# Side-chain swaps in a minibinder against an IS66 family transposase

The target is an IS66 family transposase from Betaproteobacteria.

Target sequence: MVPLRRRSREFPAHLPREVVEHKPQGCDCPECGGRLRKLGEDASEMLDYVPGYFRVIRHVRPRLSCSRCAKVVQEAAPSRPIARGMAAAGLLAQVVVAKYADHTPLYRQAGIYRRAGIELDRATLASWVRESAALLQPLADAVGRYVREAQKIHTDDT

Starting binder sequence: MSEYRENYKKFKDIVRKKLGEEVAEEVDVEEKGLLFIYYLANLLEAKVKEEDGEIIFIDPETNKEISFEEFVEKVLEKFKQ

In silico complex, binder last:
Amino acid sequence: MVPLRRRSREFPAHLPREVVEHKPQGCDCPECGGRLRKLGEDASEMLDYVPGYFRVIRHVRPRLSCSRCAKVVQEAAPSRPIARGMAAAGLLAQVVVAKYADHTPLYRQAGIYRRAGIELDRATLASWVRESAALLQPLADAVGRYVREAQKIHTDDT
Amino acid sequence: MSEYRENYKKFKDIVRKKLGEEVAEEVDVEEKGLLFIYYLANLLEAKVKEEDGEIIFIDPETNKEISFEEFVEKVLEKFKQ
Repeated sequence: MVPLRRRSREFPAHLPREVVEHKPQGCDCPECGGRLRKLGEDASEMLDYVPGYFRVIRHVRPRLSCSRCAKVVQEAAPSRPIARGMAAAGLLAQVVVAKYADHTPLYRQAGIYRRAGIELDRATLASWVRESAALLQPLADAVGRYVREAQKIHTDDT
Repeated sequence: MSEYRENYKKFKDIVRKKLGEEVAEEVDVEEKGLLFIYYLANLLEAKVKEEDGEIIFIDPETNKEISFEEFVEKVLEKFKQ
């Protein structure tokens, strides 16, 4: 059987798009003060999840040029939770919490998402869990230390 | 600077005020902070929406919007248990 090949960043057209525009600050060329004009834009999409449905975040980065000195100005792309990954923070959080708090194994999650029209294999979900847990663990640890330190101050009869 | 990044700076300031400098430093990288917000919202079964560049939490029991400050207070109660 020949395996079917899927592009991990091909998202169904029917999913709602949230457009986030990343424009340079200000209207003037940082080099010479000339007026900036729009040349075009670059766009990339990430898959996200909000309670009850999938959505696509469409990051749009206009390319501008100075009419005076021709310098091109464009905001950098936003960083991603997983480098070069397609999953936005809401989707990663859904997968992690469903696995650990709701005890929904990844193979079952894959089936749930497939019925919602999103094909995510178990290996991809497993990678997301590992990387997300690595990112979340230091934050959870720091919050825990903060809470324990506050409680220790109040419970130490000194 | 994008509206997205401006709202993230507000998030960081609230984290510093409510959870201390150590936690605020851990959310310094934008993608960590957003993941943390959504992770906590999912644990508390709170809905999240983004409106005019703000992250708004909705209590699933009352359907009432709660501020990020109120949300953090609920998080602290959960960590105490």

Nothing here has been assayed: the structures and all effects on binding are a model's predictions.

## 1. G20K and L43T

With G20K and L43T, the binder is predicted to bind far worse than the starting design, which remains the incumbent. Binder Leu43, in helix 3, rests against target Val97, while Gly20 lies in a loop without lasting target contact. The mutant cannot be placed reliably. The smaller, more polar threonine may weaken a hydrophobic contact, or the loop may need glycine's flexibility.

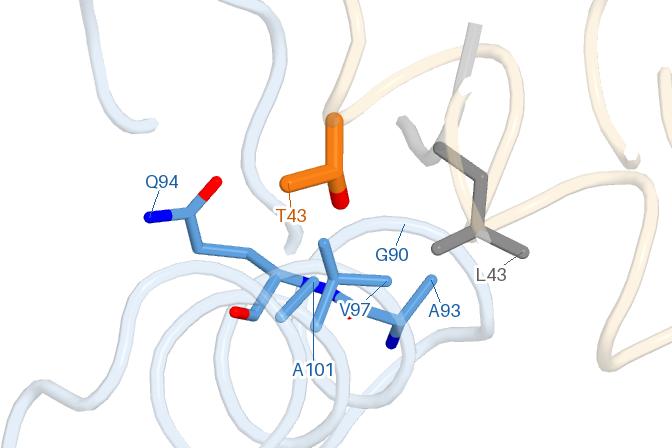
L43T overlaid on the earlier pose, with the old side chain gray, the new one orange and target residues, including Val97, blue. In every panel, a dashed line is a polar contact in that particular model; the text follows the consensus of the predictions, so the two can differ.

## 2. E26D and F36N

Swapping in E26D and F36N reduces predicted binding. In the incumbent, Glu26 of helix 2 meets target Pro138, and Phe36 of helix 3 lies against target Leu136 and Leu139. Asparagine is plausibly a poor partner for those leucines, but the mutant's position is uncertain and the shorter Asp26 could also matter.

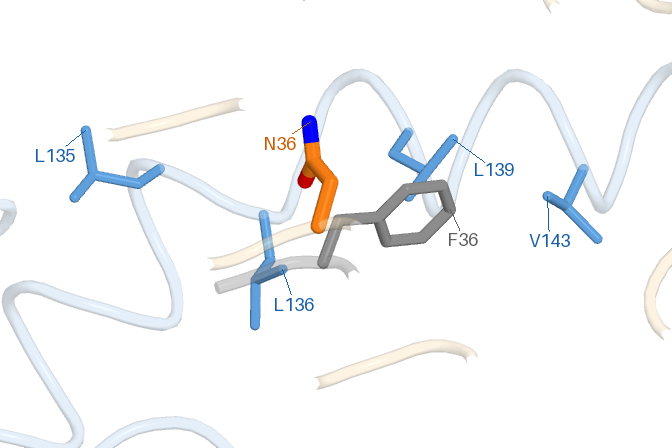
F36N beside target Leu135, Leu136, Leu139 and Val143.

## 3. L19F, E31S and D52N

Together, L19F, E31S and D52N are predicted to boost binding, and this mutant becomes the incumbent. In binder helix 1, Leu19 only grazes target Val143 and Tyr146, whereas the larger phenylalanine settles against both and against Ala142. In helix 3, Ser31 keeps glutamate's contacts with the target's Ser79–Pro81 loop and adds hydrogen bonds to Ser79 and the Arg80 backbone. Either change could explain the gain. Binder loop residue 52 has no persistent target contact in either form.

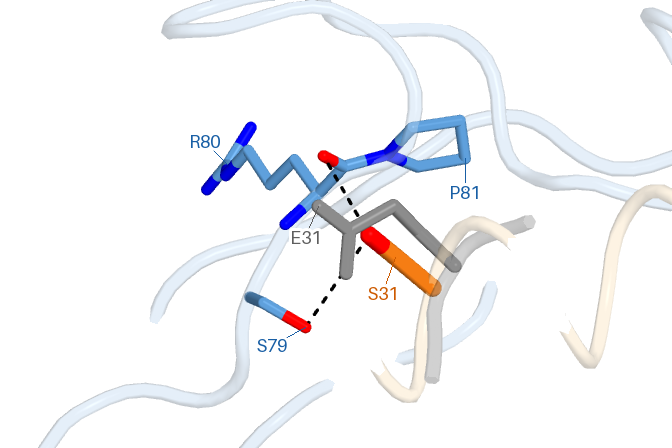
E31S beside target Ser79, Arg80 and Pro81.

## 4. S31E and L76F

The mutant carrying S31E and L76F is less likely to bind, by the model. Binder Glu31 still touches target Arg80 and Pro81 but lacks serine's hydrogen bonds. In helix 4, Phe76 reaches target Val143 as well as Tyr146, and binder Lys80 gains a contact with target Val147. The lost bonds may outweigh this extra packing, though the swaps are not separated here.

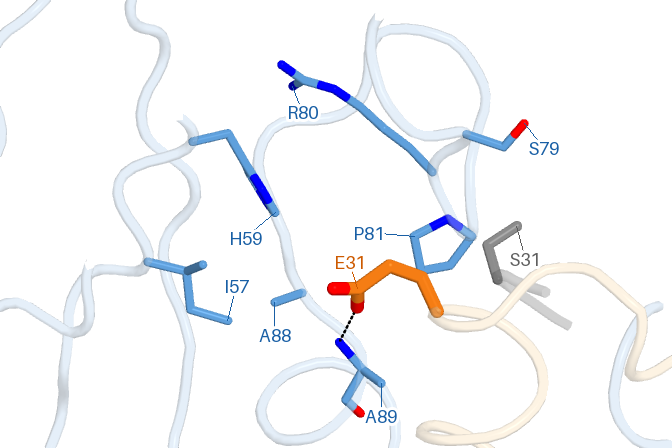
S31E with target His59, Ser79, Arg80 and Pro81 among its surroundings.

## 5. F19Y, S31E and K80E

Combining F19Y, S31E and K80E makes predicted binding much weaker. No dependable pose emerges, so only the old contacts offer clues. The swaps add a hydroxyl to the ring facing target Ala142, Val143 and Tyr146, remove the hydrogen-bonding serine, and reverse a charge beside target Tyr146 and Ala150. Any of these could contribute.

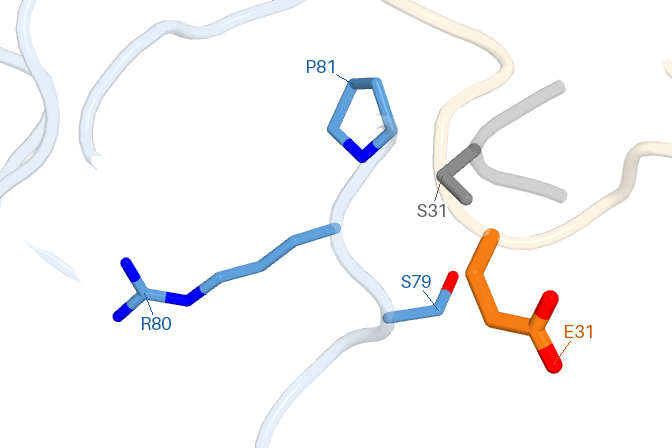
S31E overlaid on the earlier pose, near target Ser79, Arg80 and Pro81.

## 6. L35F

On its own, L35F is predicted to diminish binding sharply. Binder Leu35, in helix 3, nestles among target Ala89, Ala93, Leu135 and Leu136. Phenylalanine touches these plus Leu92 and Ser132, and binder Tyr4 picks up target His59. Broader contact does not help here, perhaps because the rigid ring fits between the target helices less well than leucine.

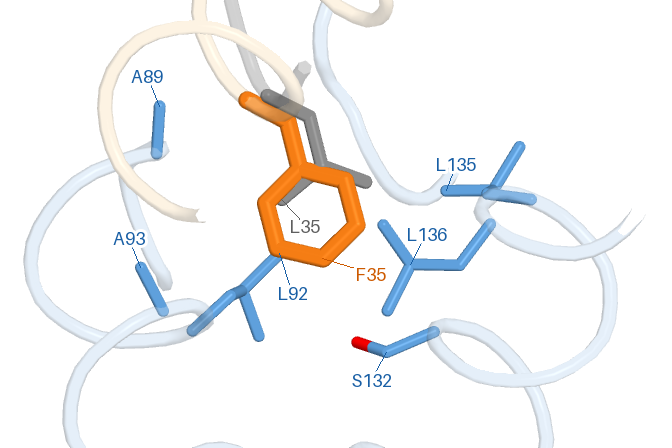
L35F among target Ala89, Leu92, Ala93, Ser132, Leu135 and Leu136.

## 7. L76F

Taken alone, L76F gives a mutant predicted to bind worse. Both leucine and phenylalanine at this helix 4 position lean on target Tyr146, so the contacts do not explain the loss. The result suggests that this swap also bears some of the cost in mutant 4.

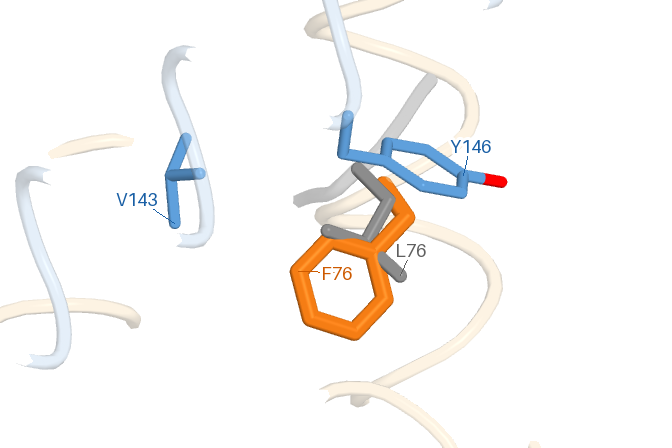
L76F next to target Val143 and Tyr146.

## 8. V23L and F36Y

With V23L and F36Y, predicted binding is improved, and both pass into the incumbent. In binder helix 2, Val23 reaches only target Ala142, while the longer leucine also meets Pro138 and Leu139. Binder Tyr36 retains the ring's contacts with target Leu136 and Leu139 and hydrogen-bonds to the backbone of Leu135, which binder Lys32 no longer touches. Fuller hydrophobic packing is a plausible cause, but neither swap can be credited alone.

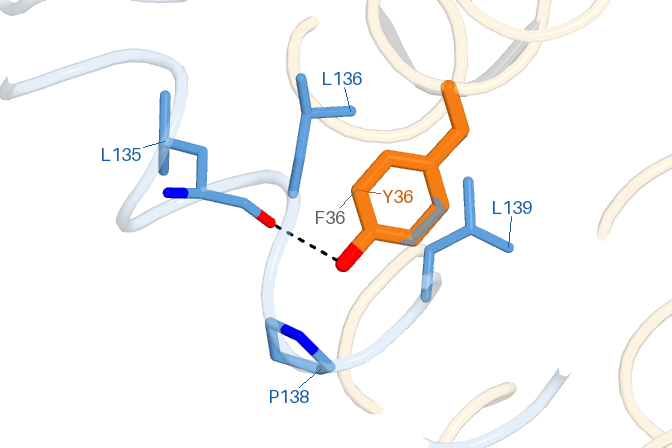
F36Y beside target Leu135, Leu136, Pro138 and Leu139.

## 9. L23K

The L23K mutant is far less likely to bind, by the model. The incumbent's Leu23 covers a nonpolar patch formed by target Pro138, Leu139 and Ala142, and with lysine there is no trustworthy placement of the binder. The likely difficulty is the cost of stripping water from a charged group against that surface.

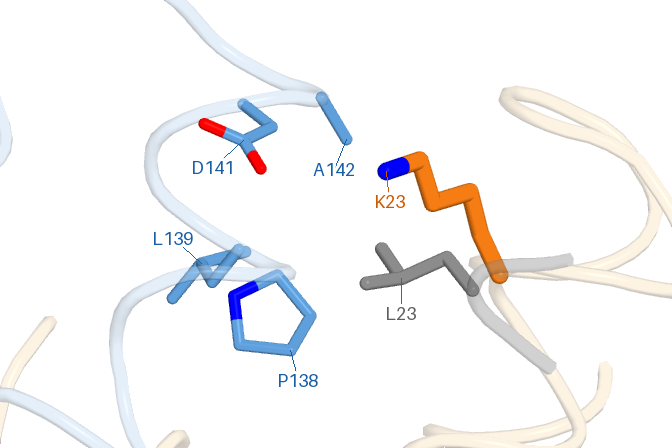
L23K near target Pro138, Leu139, Asp141 and Ala142.

## 10. L34R

After L34R, predicted binding is stronger, making this mutant the incumbent. Leucine and arginine alike merely brush target Ala89 from helix 3, so local contacts offer no explanation. Elsewhere, binder Ser2 now touches and hydrogen-bonds to target His22, and binder Tyr4 meets target His59. Arginine may suit the edge of the interface and favor these N-terminal contacts indirectly.

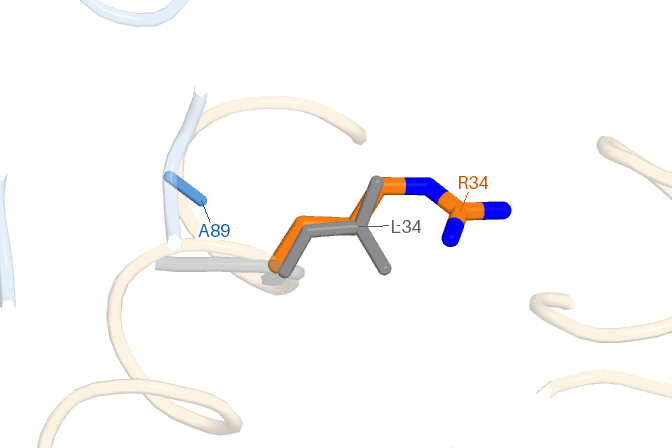
L34R near target Ala89.

## 11. Y36F and F71L

The pair Y36F and F71L is predicted to boost binding and is carried forward. Binder Phe36 gives up the hydrogen bond to target Leu135 but keeps Leu136 and Leu139 and adds Val143, so that bond appears dispensable. Residue 71, in binder helix 4, has no stable target contact before or after.

Other contacts rearrange. The backbone of binder Lys18 hydrogen-bonds to target Tyr146, and binder Glu22 meets target Ala142 and forms a salt bridge with Arg145. Meanwhile, binder Phe19 leaves target Val143, and binder Leu23 leaves target Pro138 and Leu139. Which swap drives the gain is unresolved.

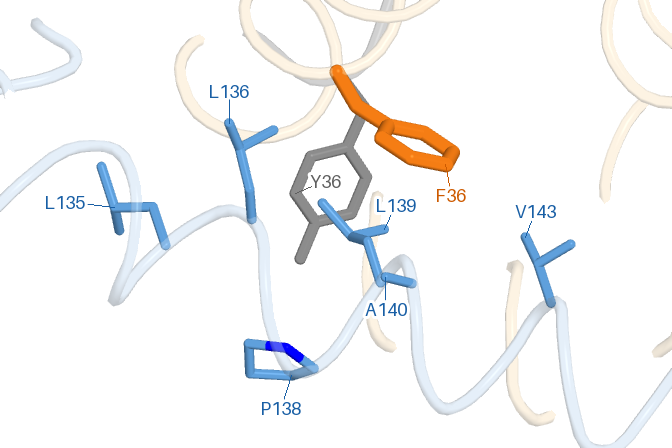
Y36F beside target Leu135, Leu136, Leu139 and Val143.

## 12. Y38F

Removing a hydroxyl through Y38F reduces predicted binding. Either ring lies against target Ala89 and Gly90 from helix 3, although binder Glu22 loses its contact with target Ala142. The local packing leaves the preference for tyrosine unexplained.

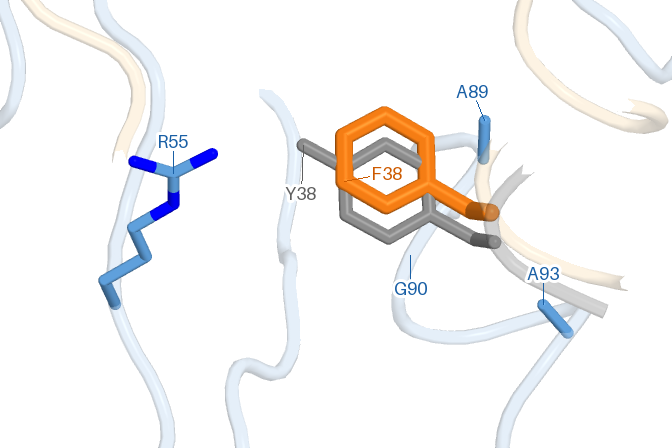
Y38F near target Arg55, Ala89, Gly90 and Ala93.

## 13. F19L, E30L and Y39S

A mutant with F19L, E30L and Y39S is predicted to bind much worse. Binder Tyr39, in helix 3, spans target Val96, Val97 and Leu136, whereas serine reaches only Leu136. Binder Leu19 trades target Tyr146 for Ala142 and Val143, and position 30 loses its faint contact with target Ser79. The binder also moves, releasing its Ser2 from target His22 and its Tyr4 from target Val20. Losing the Tyr39 ring is a plausible cause, though not an isolated one.

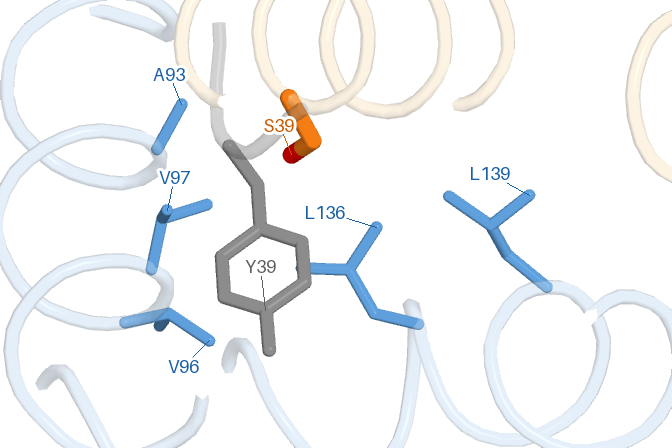
Y39S facing target Val96, Val97 and Leu136.

## 14. S2D and N42I

Introducing S2D and N42I greatly diminishes predicted binding. In binder helix 3, Asn42 contacts target Val97, and isoleucine extends this to Ala93 and Gln94. Binder Asp2, however, loses serine's hold on target His22. Also gone are binder Tyr4's contact with target His59 and the hydrogen bonds of binder Arg5 and Lys18 to target Ala76 and Tyr146, respectively. These losses may outweigh the added packing, which also involves binder Phe19 and Leu23.

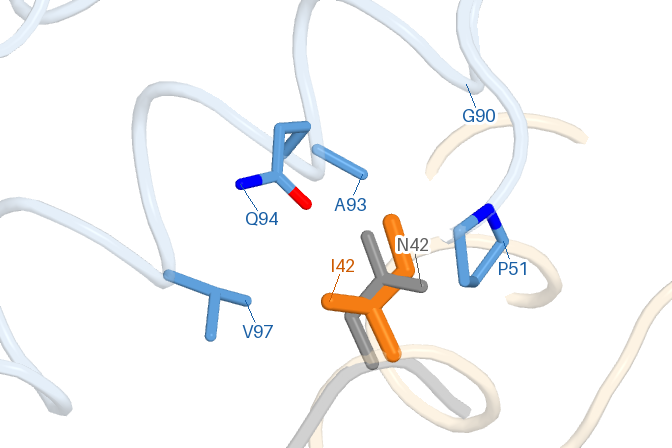
N42I beside target Ala93, Gln94 and Val97.

## 15. N42L and L71F

With N42L and L71F, predicted binding is far weaker. Like isoleucine, binder Leu42 reaches target Ala93, Gln94 and Val97, while residue 71 still makes no lasting contact. Binder Ser2 and Tyr4 again lose target His22 and His59, although neither is swapped. A branched hydrophobic residue at 42 may unsettle the N-terminal contacts, but both mutants testing it carry a second swap.

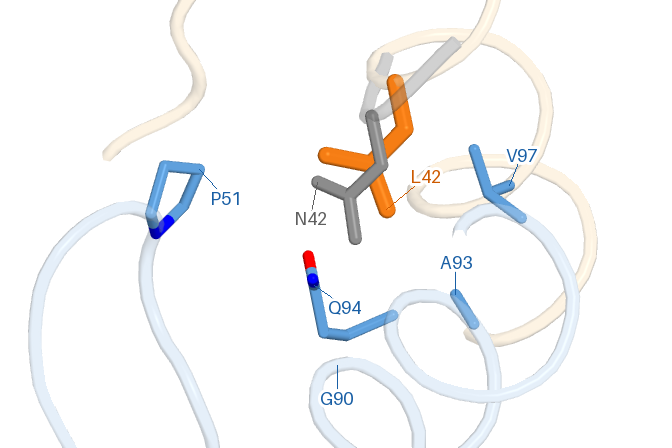
N42L beside target Ala93, Gln94 and Val97.

## 16. S31E

By itself, S31E makes the design much less likely to bind, by the model. Binder Glu31 stays against target Ser79, Arg80 and Pro81 and keeps its backbone hydrogen bond to Ser79, but serine's side-chain bonds disappear. The binder repositions: its Phe19 and Leu23 gain packing, while Ser2 and Tyr4 part from target His22. A short hydroxyl donor apparently suits this target loop better than a long carboxylate.

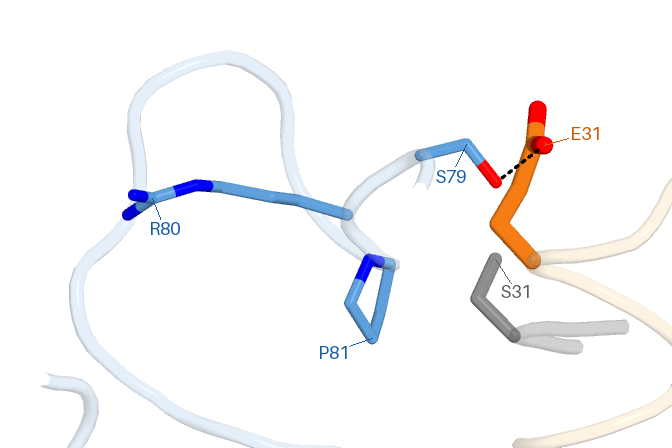
S31E against target Ser79, Arg80 and Pro81.

## The final design and what the predictions favor

The best design overall is mutant 11, which is predicted to bind far better than the start. It carries L19F, V23L, E31S, L34R, D52N and F71L, with position 36 restored to phenylalanine.

Final binder sequence: MSEYRENYKKFKDIVRKKFGEELAEEVDVESKGRLFIYYLANLLEAKVKEENGEIIFIDPETNKEISFEELVEKVLEKFKQ

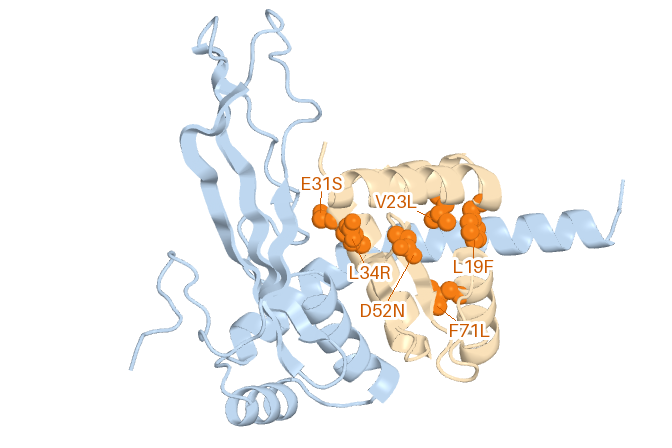
The final complex, with the target pale blue, the binder pale orange and side chains that differ from the start as orange spheres.

The predictions favor a hydrophobic face on binder helix 3, where Leu35, Phe36, Tyr39 and Leu43 cover the target helices around Ala93, Val97, Leu136 and Leu139. Leucine is preferred to phenylalanine at binder positions 35 and 76, and tyrosine to phenylalanine at 38. Nonpolar residues at 19 and 23 extend the interface toward target Val143 and Tyr146, flanked by binder Glu22's salt bridge to target Arg145.

Among polar residues, the predictions favor serine at 31 to bond with the target's Ser79 loop, and arginine at the peripheral position 34. They also favor designs that keep binder Ser2, Tyr4 and Arg5 engaged with target His22, His59 and Glu75.

The clearest choices to avoid are lysine at 23, glutamate at 31 and phenylalanine at 35. On the weaker evidence of combined swaps, the predictions also disfavor small polar residues at 36, 39 and 43, and branched hydrophobic ones at 42.